Researcher: The nanobody covers a patch of helix, strand and loops on the DNA-entry nuclease from Streptococcus.

The target sequence is: MRKEEIFRLLGVSDETELESLLDYKSVEYADVITEENYFIINRETSKYGIPSIERSGFDIKKHKLLELSMDLNKQPYICEAYLTGESLDTLGSKKRKKLKDPVNWECVASDIFAKKYFHRGHIIGHSLANELVRNIYNKNKKILFVQTAWSNINLQRLNYYSQSYFENMLEEIIKNGKNILYKSKLIYKTKIDKIPIGIQIQAISIDEELSINVFIPNVSPGISIDYTEGKITRLE

The starting binder, numbered sequentially rather than by an antibody scheme, is: QVQLVETGGGLVQPGGSLRLSCTASGFTIKLFALTWYRQAPGKQRELVAVIGPGDGSTNYTDSVRGRFTISRDNTKNMVYLQMNSLKPEDTAVYYCNVQFLRSWGQGTQVTVSS

The two are predicted to dock like this:
């Protein structure tokens, strides 16, 4: 999916408008040779792109949930975490419980055709952080959001740079002994939007060998989303 | 430790060919997009080619399309760049990378000169 189509589907006029909605106002397009059917904004994370972490008393051997918040409308909003090998879902992956519905799931669940385009998206991936968040009361209300399949996974090779691509990269790096400062933020275009226009993921390894700051659009070929009202329109 | 090591560069005449190799260690490349970059003297590093995850599709910058071929061997944890019909403007240090990593190897020098 080309950049111009993504901007049209998101309801933003250009890159500058999109950047104004993101954290730290520093979102640059990377030199990425894009395929026809996908789009991503890639930026290296600076110190301004990573949440402030108190250095005093910080144990770099222990994972820690730093923030898991909701917005004023009780929608999932920000996740910040320090991730280690202990955070990964190594023991409970086979015993995963059925996911509850995200806030505003009814917007997509009432139409069988629209429903096939959507997943119960995670502000932080289950495989990446299940051991960190499994004991958090009400975690499903703070973690799950209405997300397109195209945004969430590499659907039929139509989007290589889905959320799952970055989560798999982070998981691999953590398995190889690196620890990650992770932040994700659901981007709502307005304060009254029912569905986020995308997810911004920022991550840096403690050794700084990995640094990402990416915006993953919450769009899909074949549909248009009214993010404010949560209405889905088929494009043929 | 995550490392990418480039080999296979050299001096070649215009119209010649080279095959670059990149060996990854400290992680498994199968799930990731791999890239070749190049940096000519006095210029910024530029993308040359990308190969998607798994048996993924390939893409190229316009100046090398039809002349260069990126490929991967996931079992050997390697990525390759076959360069044909080389031109003097292809002279550069070539680097492989996984996108979003800041860890760069020494690269491999390609010099195309009559």

Modeller: Every structure and binding effect here is computed, and none is measured.

Researcher: What about Gly26Arg + Leu101Asp? In CDR1, Gly26's backbone hydrogen-bonds to target Asn176; in CDR3, Leu101 rests on target Leu210.

Modeller: The pair is expected to hurt. No reliable binding arrangement emerges. A charge beside Leu210 may be unwelcome, but either mutation could be responsible.

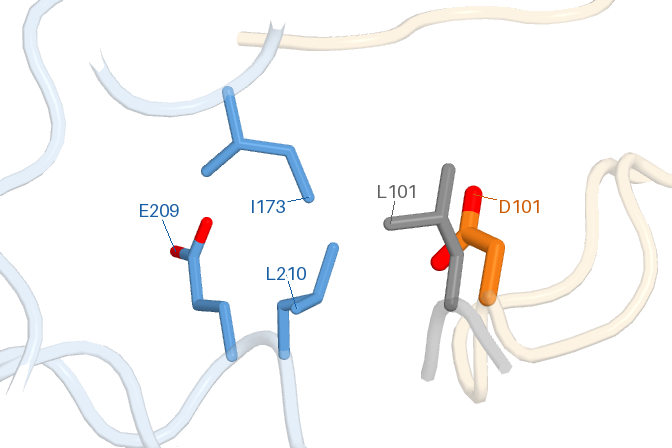
Leu101Asp with target Ile173, Glu209 and Leu210, showing the old side chain gray, the new one orange and the target blue. These views use one predicted model apiece and draw its polar contacts as dashes; the discussion ignores those that don't recur across predictions.

Researcher: And Ser57His + Ser103Arg? CDR2's Ser57 hydrogen-bonds to target Tyr160, while CDR3's Ser103 grazes target Glu209.

Modeller: This variant is expected to help and becomes the running best. The binder shifts, His57 lies against target Tyr38, and Arg103 forms a salt bridge with Glu209. Ring packing or charge pairing could explain the gain.

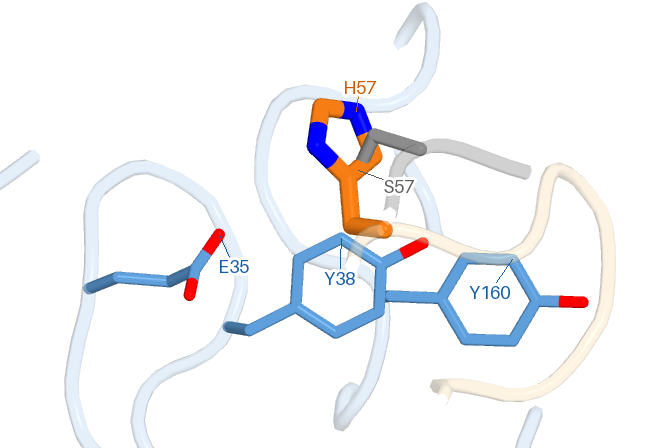
Ser57His with target Glu35, Tyr38 and Tyr160.

Researcher: CDR2's Thr58 has no lasting target contact. What does Thr58Tyr do?

Modeller: Predicted binding stays about level, so the running best stands. The tyrosine finds no steady partner either, which probably explains the indifference.

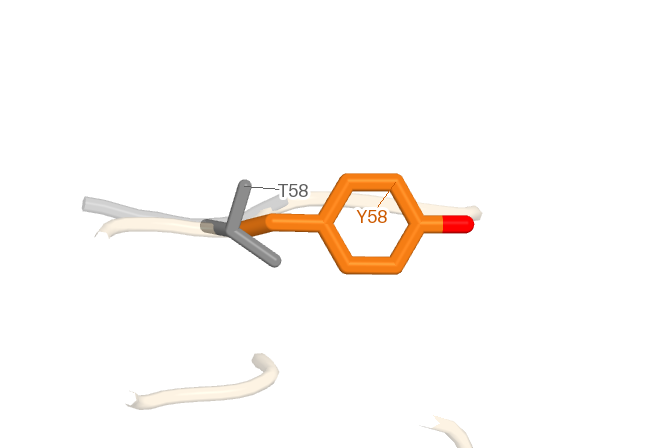
Thr58Tyr, with no target residue near enough to draw.

Researcher: How about Phe32Met in CDR1, where the ring sits against target Met169 and Ile173?

Modeller: Little change is expected, and Phe32 stays. Methionine reaches the same two residues, suggesting that this spot needs hydrophobic bulk more than an aromatic ring.

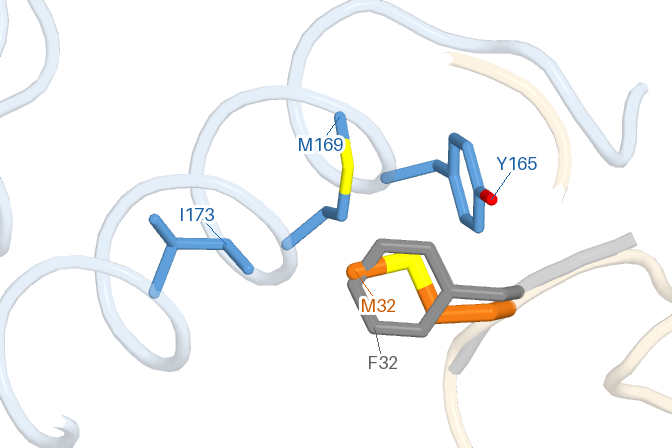
Phe32Met with target Tyr165, Met169 and Ile173.

Researcher: Take Pro53Asn + Arg103Ser. CDR2's Pro53 touches target Tyr160 and Tyr165, and Arg103 pairs with target Glu209.

Modeller: Together they are expected to hurt. Asn53 keeps only Tyr165, and Ser103 replaces the salt bridge with a hydrogen bond. Proline may suit those rings and stiffen the loop, though this variant cannot separate the two losses.

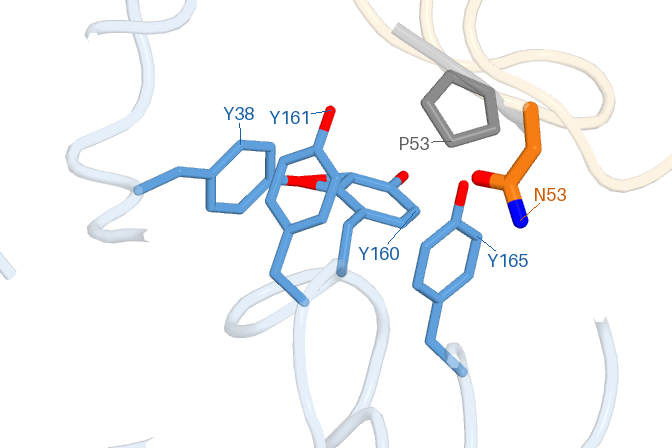
Pro53Asn with target Tyr38, Tyr160, Tyr161 and Tyr165.

Researcher: What of Gly54Ile + Thr58Lys in CDR2? Gly54's backbone hydrogen-bonds to target Tyr160; Thr58 has no regular partner.

Modeller: The prediction is roughly unchanged, and neither is kept. Ile54 leans on Tyr160, and Lys58 only brushes target Glu35. The new packing may just offset lost hydrogen bonds, including one from binder Gln99 to target Tyr161.

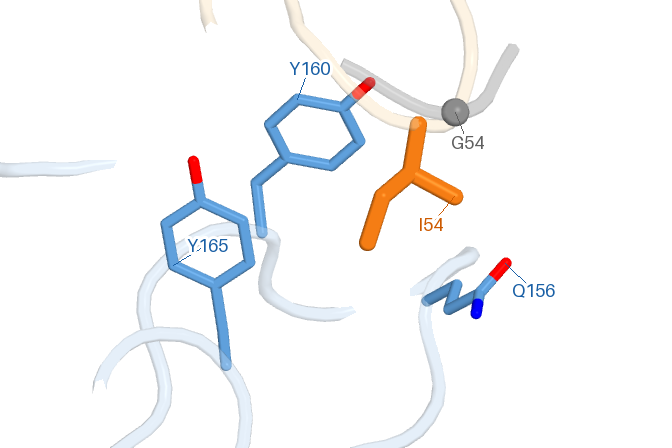
Gly54Ile with target Gln156, Tyr160 and Tyr165.

Researcher: Consider Phe100Leu + Arg102Lys in CDR3. Phe100 contacts target Ile40, Asn42, Phe166, Met169 and Ile212, and bonds backbone to backbone with Ser211. Arg102 forms a salt bridge with target Glu44 and hydrogen-bonds to Thr45, Glu209 and Ser211.

Modeller: These mutations are expected to hurt. The binder moves, Leu100 retains only Phe166, Met169 and Ile212, and Lys102 makes just glancing contacts. Leucine probably fills less space, and lysine offers fewer hydrogen-bond donors than arginine, but their shares of the loss are unknown.

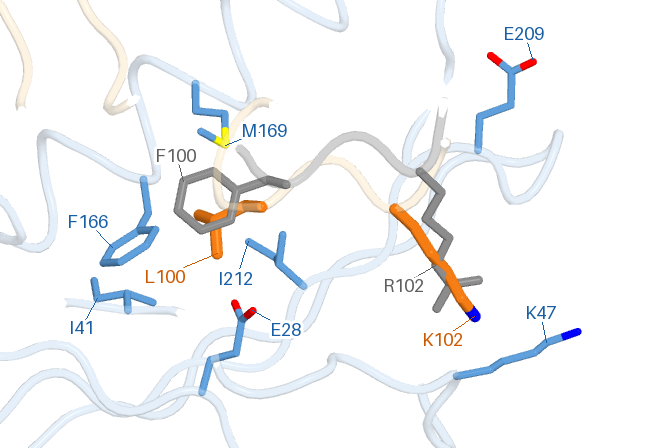
Phe100Leu + Arg102Lys with target residues including Phe166, Met169, Glu209 and Ile212.

Researcher: And Pro53Asn + His57Glu? Pro53 lies against target Tyr160 and Tyr165, and His57 against target Tyr38.

Modeller: That is expected to hurt badly. Asn53 hardly reaches its tyrosines, Glu57 holds no contact, and binder Gly54 loses its bond to Tyr160. CDR2 seems to lose its hold on the aromatic patch, and nearby target Glu35 may repel the new acid.

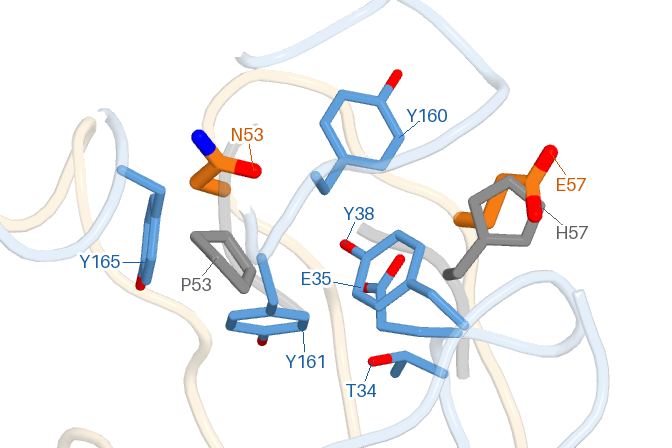
Pro53Asn + His57Glu with target Glu35, Tyr38, Tyr160, Tyr161 and Tyr165.

Researcher: What happens with Thr58Lys + Arg103Ser? Thr58 is free of steady contacts, while Arg103 has its salt bridge to target Glu209.

Modeller: They are expected to make little difference, leaving the running best in place. Lys58 stays unengaged, and Ser103 hydrogen-bonds to Glu209. The salt bridge therefore looks dispensable, which points toward His57 for the earlier gain and Pro53Asn for the earlier loss, without proving either.

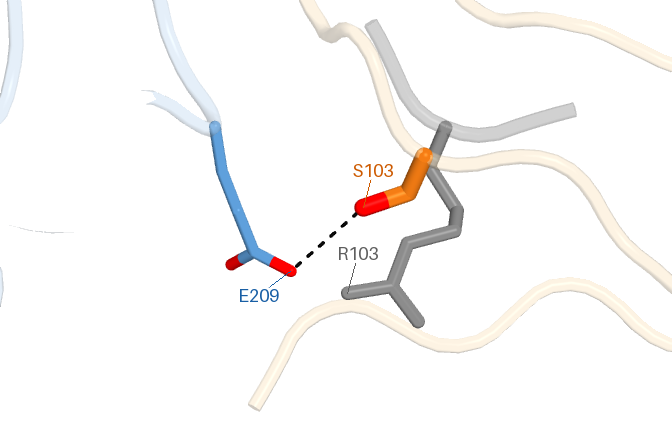
Arg103Ser with target Glu209.

Researcher: How does Phe32Met + Ala33Ser fare in CDR1? Phe32 rests on target Met169 and Ile173; Ala33 lightly touches target Tyr161 and Tyr165.

Modeller: The combination is expected to hurt. Met32 keeps both contacts, and Ser33 hydrogen-bonds to both tyrosines, reaching Tyr165 through its backbone, while binder Gly54 loses its bond to target Tyr160. Since Phe32Met alone is neutral, suspicion falls on Ser33, whose new bonds may not repay the cost of burying a hydroxyl.

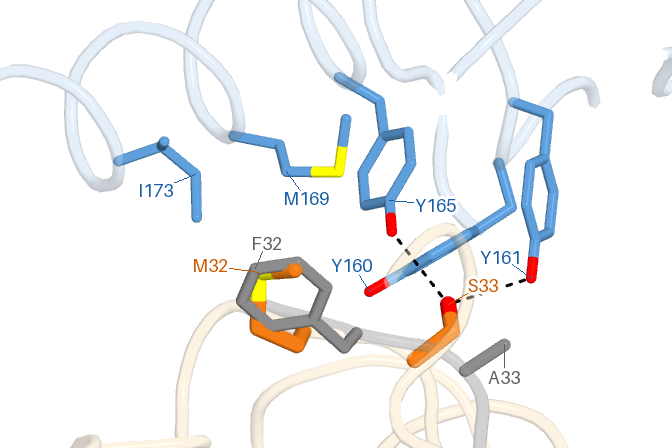
Phe32Met + Ala33Ser with target Tyr160, Tyr161, Tyr165, Met169 and Ile173.

Researcher: What about Asp55Gly + Gln99Lys? CDR2's Asp55 skims target Tyr38 and Arg157, and CDR3's Gln99 hydrogen-bonds to target Tyr161.

Modeller: They are expected to hurt a great deal. The binder shifts, Gly55 has no stable contact, and Lys99 lies against target Ile33 instead of bonding to Tyr161. A charge in hydrophobic surroundings could be costly, as could a looser CDR2.

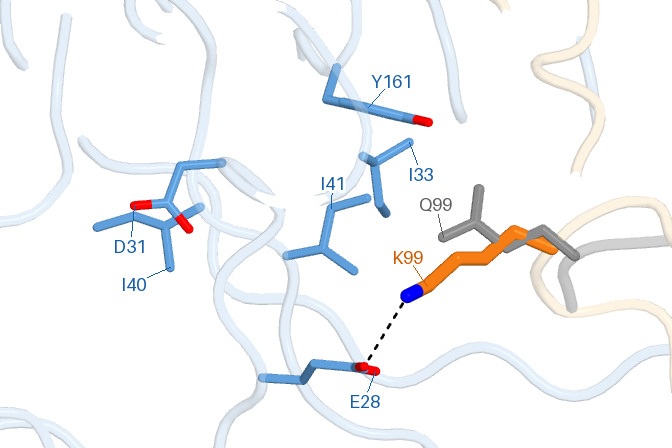
Gln99Lys with target residues including Ile33, Ile40, Ile41 and Tyr161.

Researcher: And Gln99Tyr alone, changing that same hydrogen-bond partner of target Tyr161?

Modeller: It is expected to help, giving a new running best. The binder resettles, with Tyr99 against target Arg43, Phe166, Met169, Ile212 and Val214 and hydrogen-bonded to the backbone of Asn42 and Asn213. Tyrosine seems to suit this pocket because its ring fills hydrophobic space while its hydroxyl can meet polar backbone atoms.

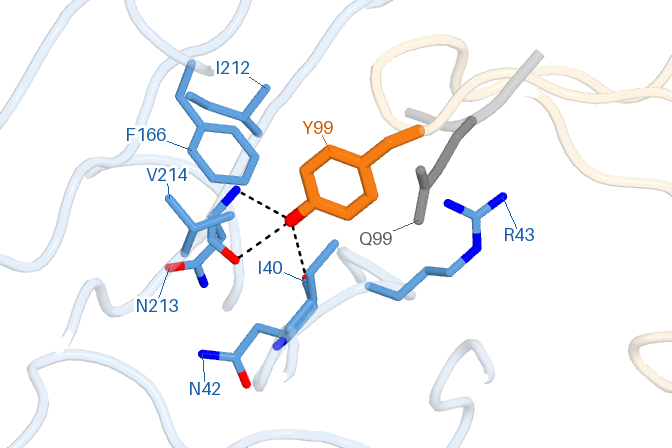
Gln99Tyr with target Ile40, Asn42, Arg43, Phe166, Ile212, Asn213 and Val214.

Researcher: What of Tyr99Arg + Arg103Ser? Tyr99 occupies that pocket, and Arg103 still pairs with target Glu209.

Modeller: This change is expected to hurt. The binder moves again, Arg99 only grazes target Ala30, Ile41, Tyr161 and Met169, and Ser103 rests against Glu209. Losing the tyrosine's packing and bonds is the likelier cause, since Ser103 is tolerated alongside Lys58.

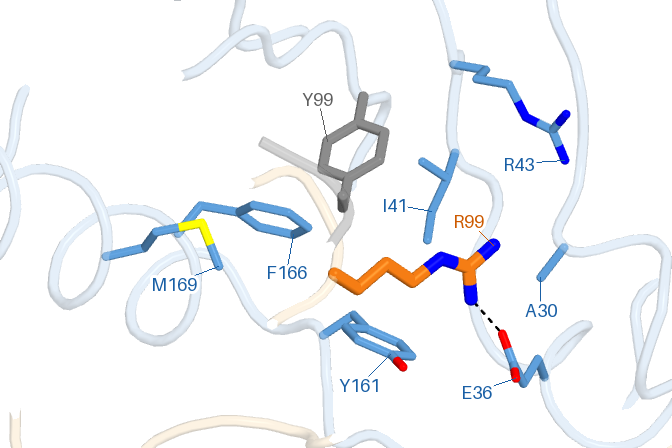
Tyr99Arg with target residues including Ala30, Ile41, Tyr161, Phe166 and Met169.

Researcher: How about Gly52Gln + Arg103Ser? CDR2's Gly52 scarcely meets target Tyr161, and Arg103 holds its salt bridge to target Glu209.

Modeller: The variant is expected to help and takes over as the running best. Gln52 lies against target Tyr160 and hydrogen-bonds to Tyr161. Binder Asp55 now also bonds to Tyr160, and His57 trades these tyrosines for target Arg157. Ser103 has no steady contact, so glutamine filling a gap is the probable source of the gain, although it is never tried alone.

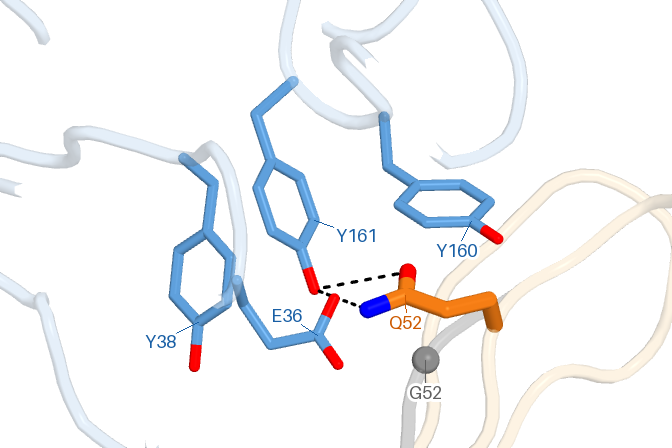
Gly52Gln with target Glu36, Tyr38, Tyr160 and Tyr161.

Researcher: Which design is best overall?

Modeller: That one, carrying Gly52Gln + Ser57His + Gln99Tyr, with position 103 back at its original serine. It is predicted to bind far better than the start, and its interface is modelled with confidence.

Its sequence is: QVQLVETGGGLVQPGGSLRLSCTASGFTIKLFALTWYRQAPGKQRELVAVIQPGDGHTNYTDSVRGRFTISRDNTKNMVYLQMNSLKPEDTAVYYCNVYFLRSWGQGTQVTVSS

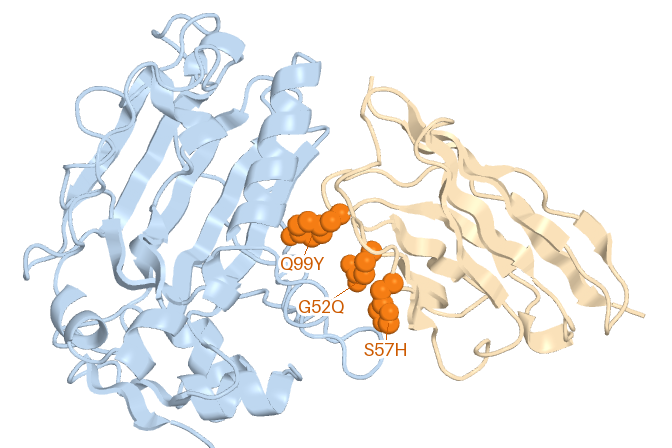
The whole final complex, with the target pale blue, the binder pale orange and the side chains that differ from the start as orange spheres.

Researcher: So what does this target want from a binder?

Modeller: The predictions favor large aromatics in CDR3. Binder Tyr99 fills the pocket around target Phe166, Met169, Ile212 and Val214 and bonds to its backbone. Phe100 covers target Met169, Ile173 and Leu210, while its backbone and that of Arg102 pair with target Ser211 and Glu209.

In CDR1, they favor a hydrophobic residue at 32 and alanine at 33. In CDR2, they favor Gln52 and Asp55 bonding to target Tyr161 and Tyr160, His57 beside target Arg157, and proline retained at 53. Binder positions 58 and 103 appear to matter little.

Judging from paired mutations, they disfavor a positive charge at 99, an acid at 57 or arginine at 26 with an acid at 101, asparagine at 53, serine at 33, and shrinking 100 and 102 together.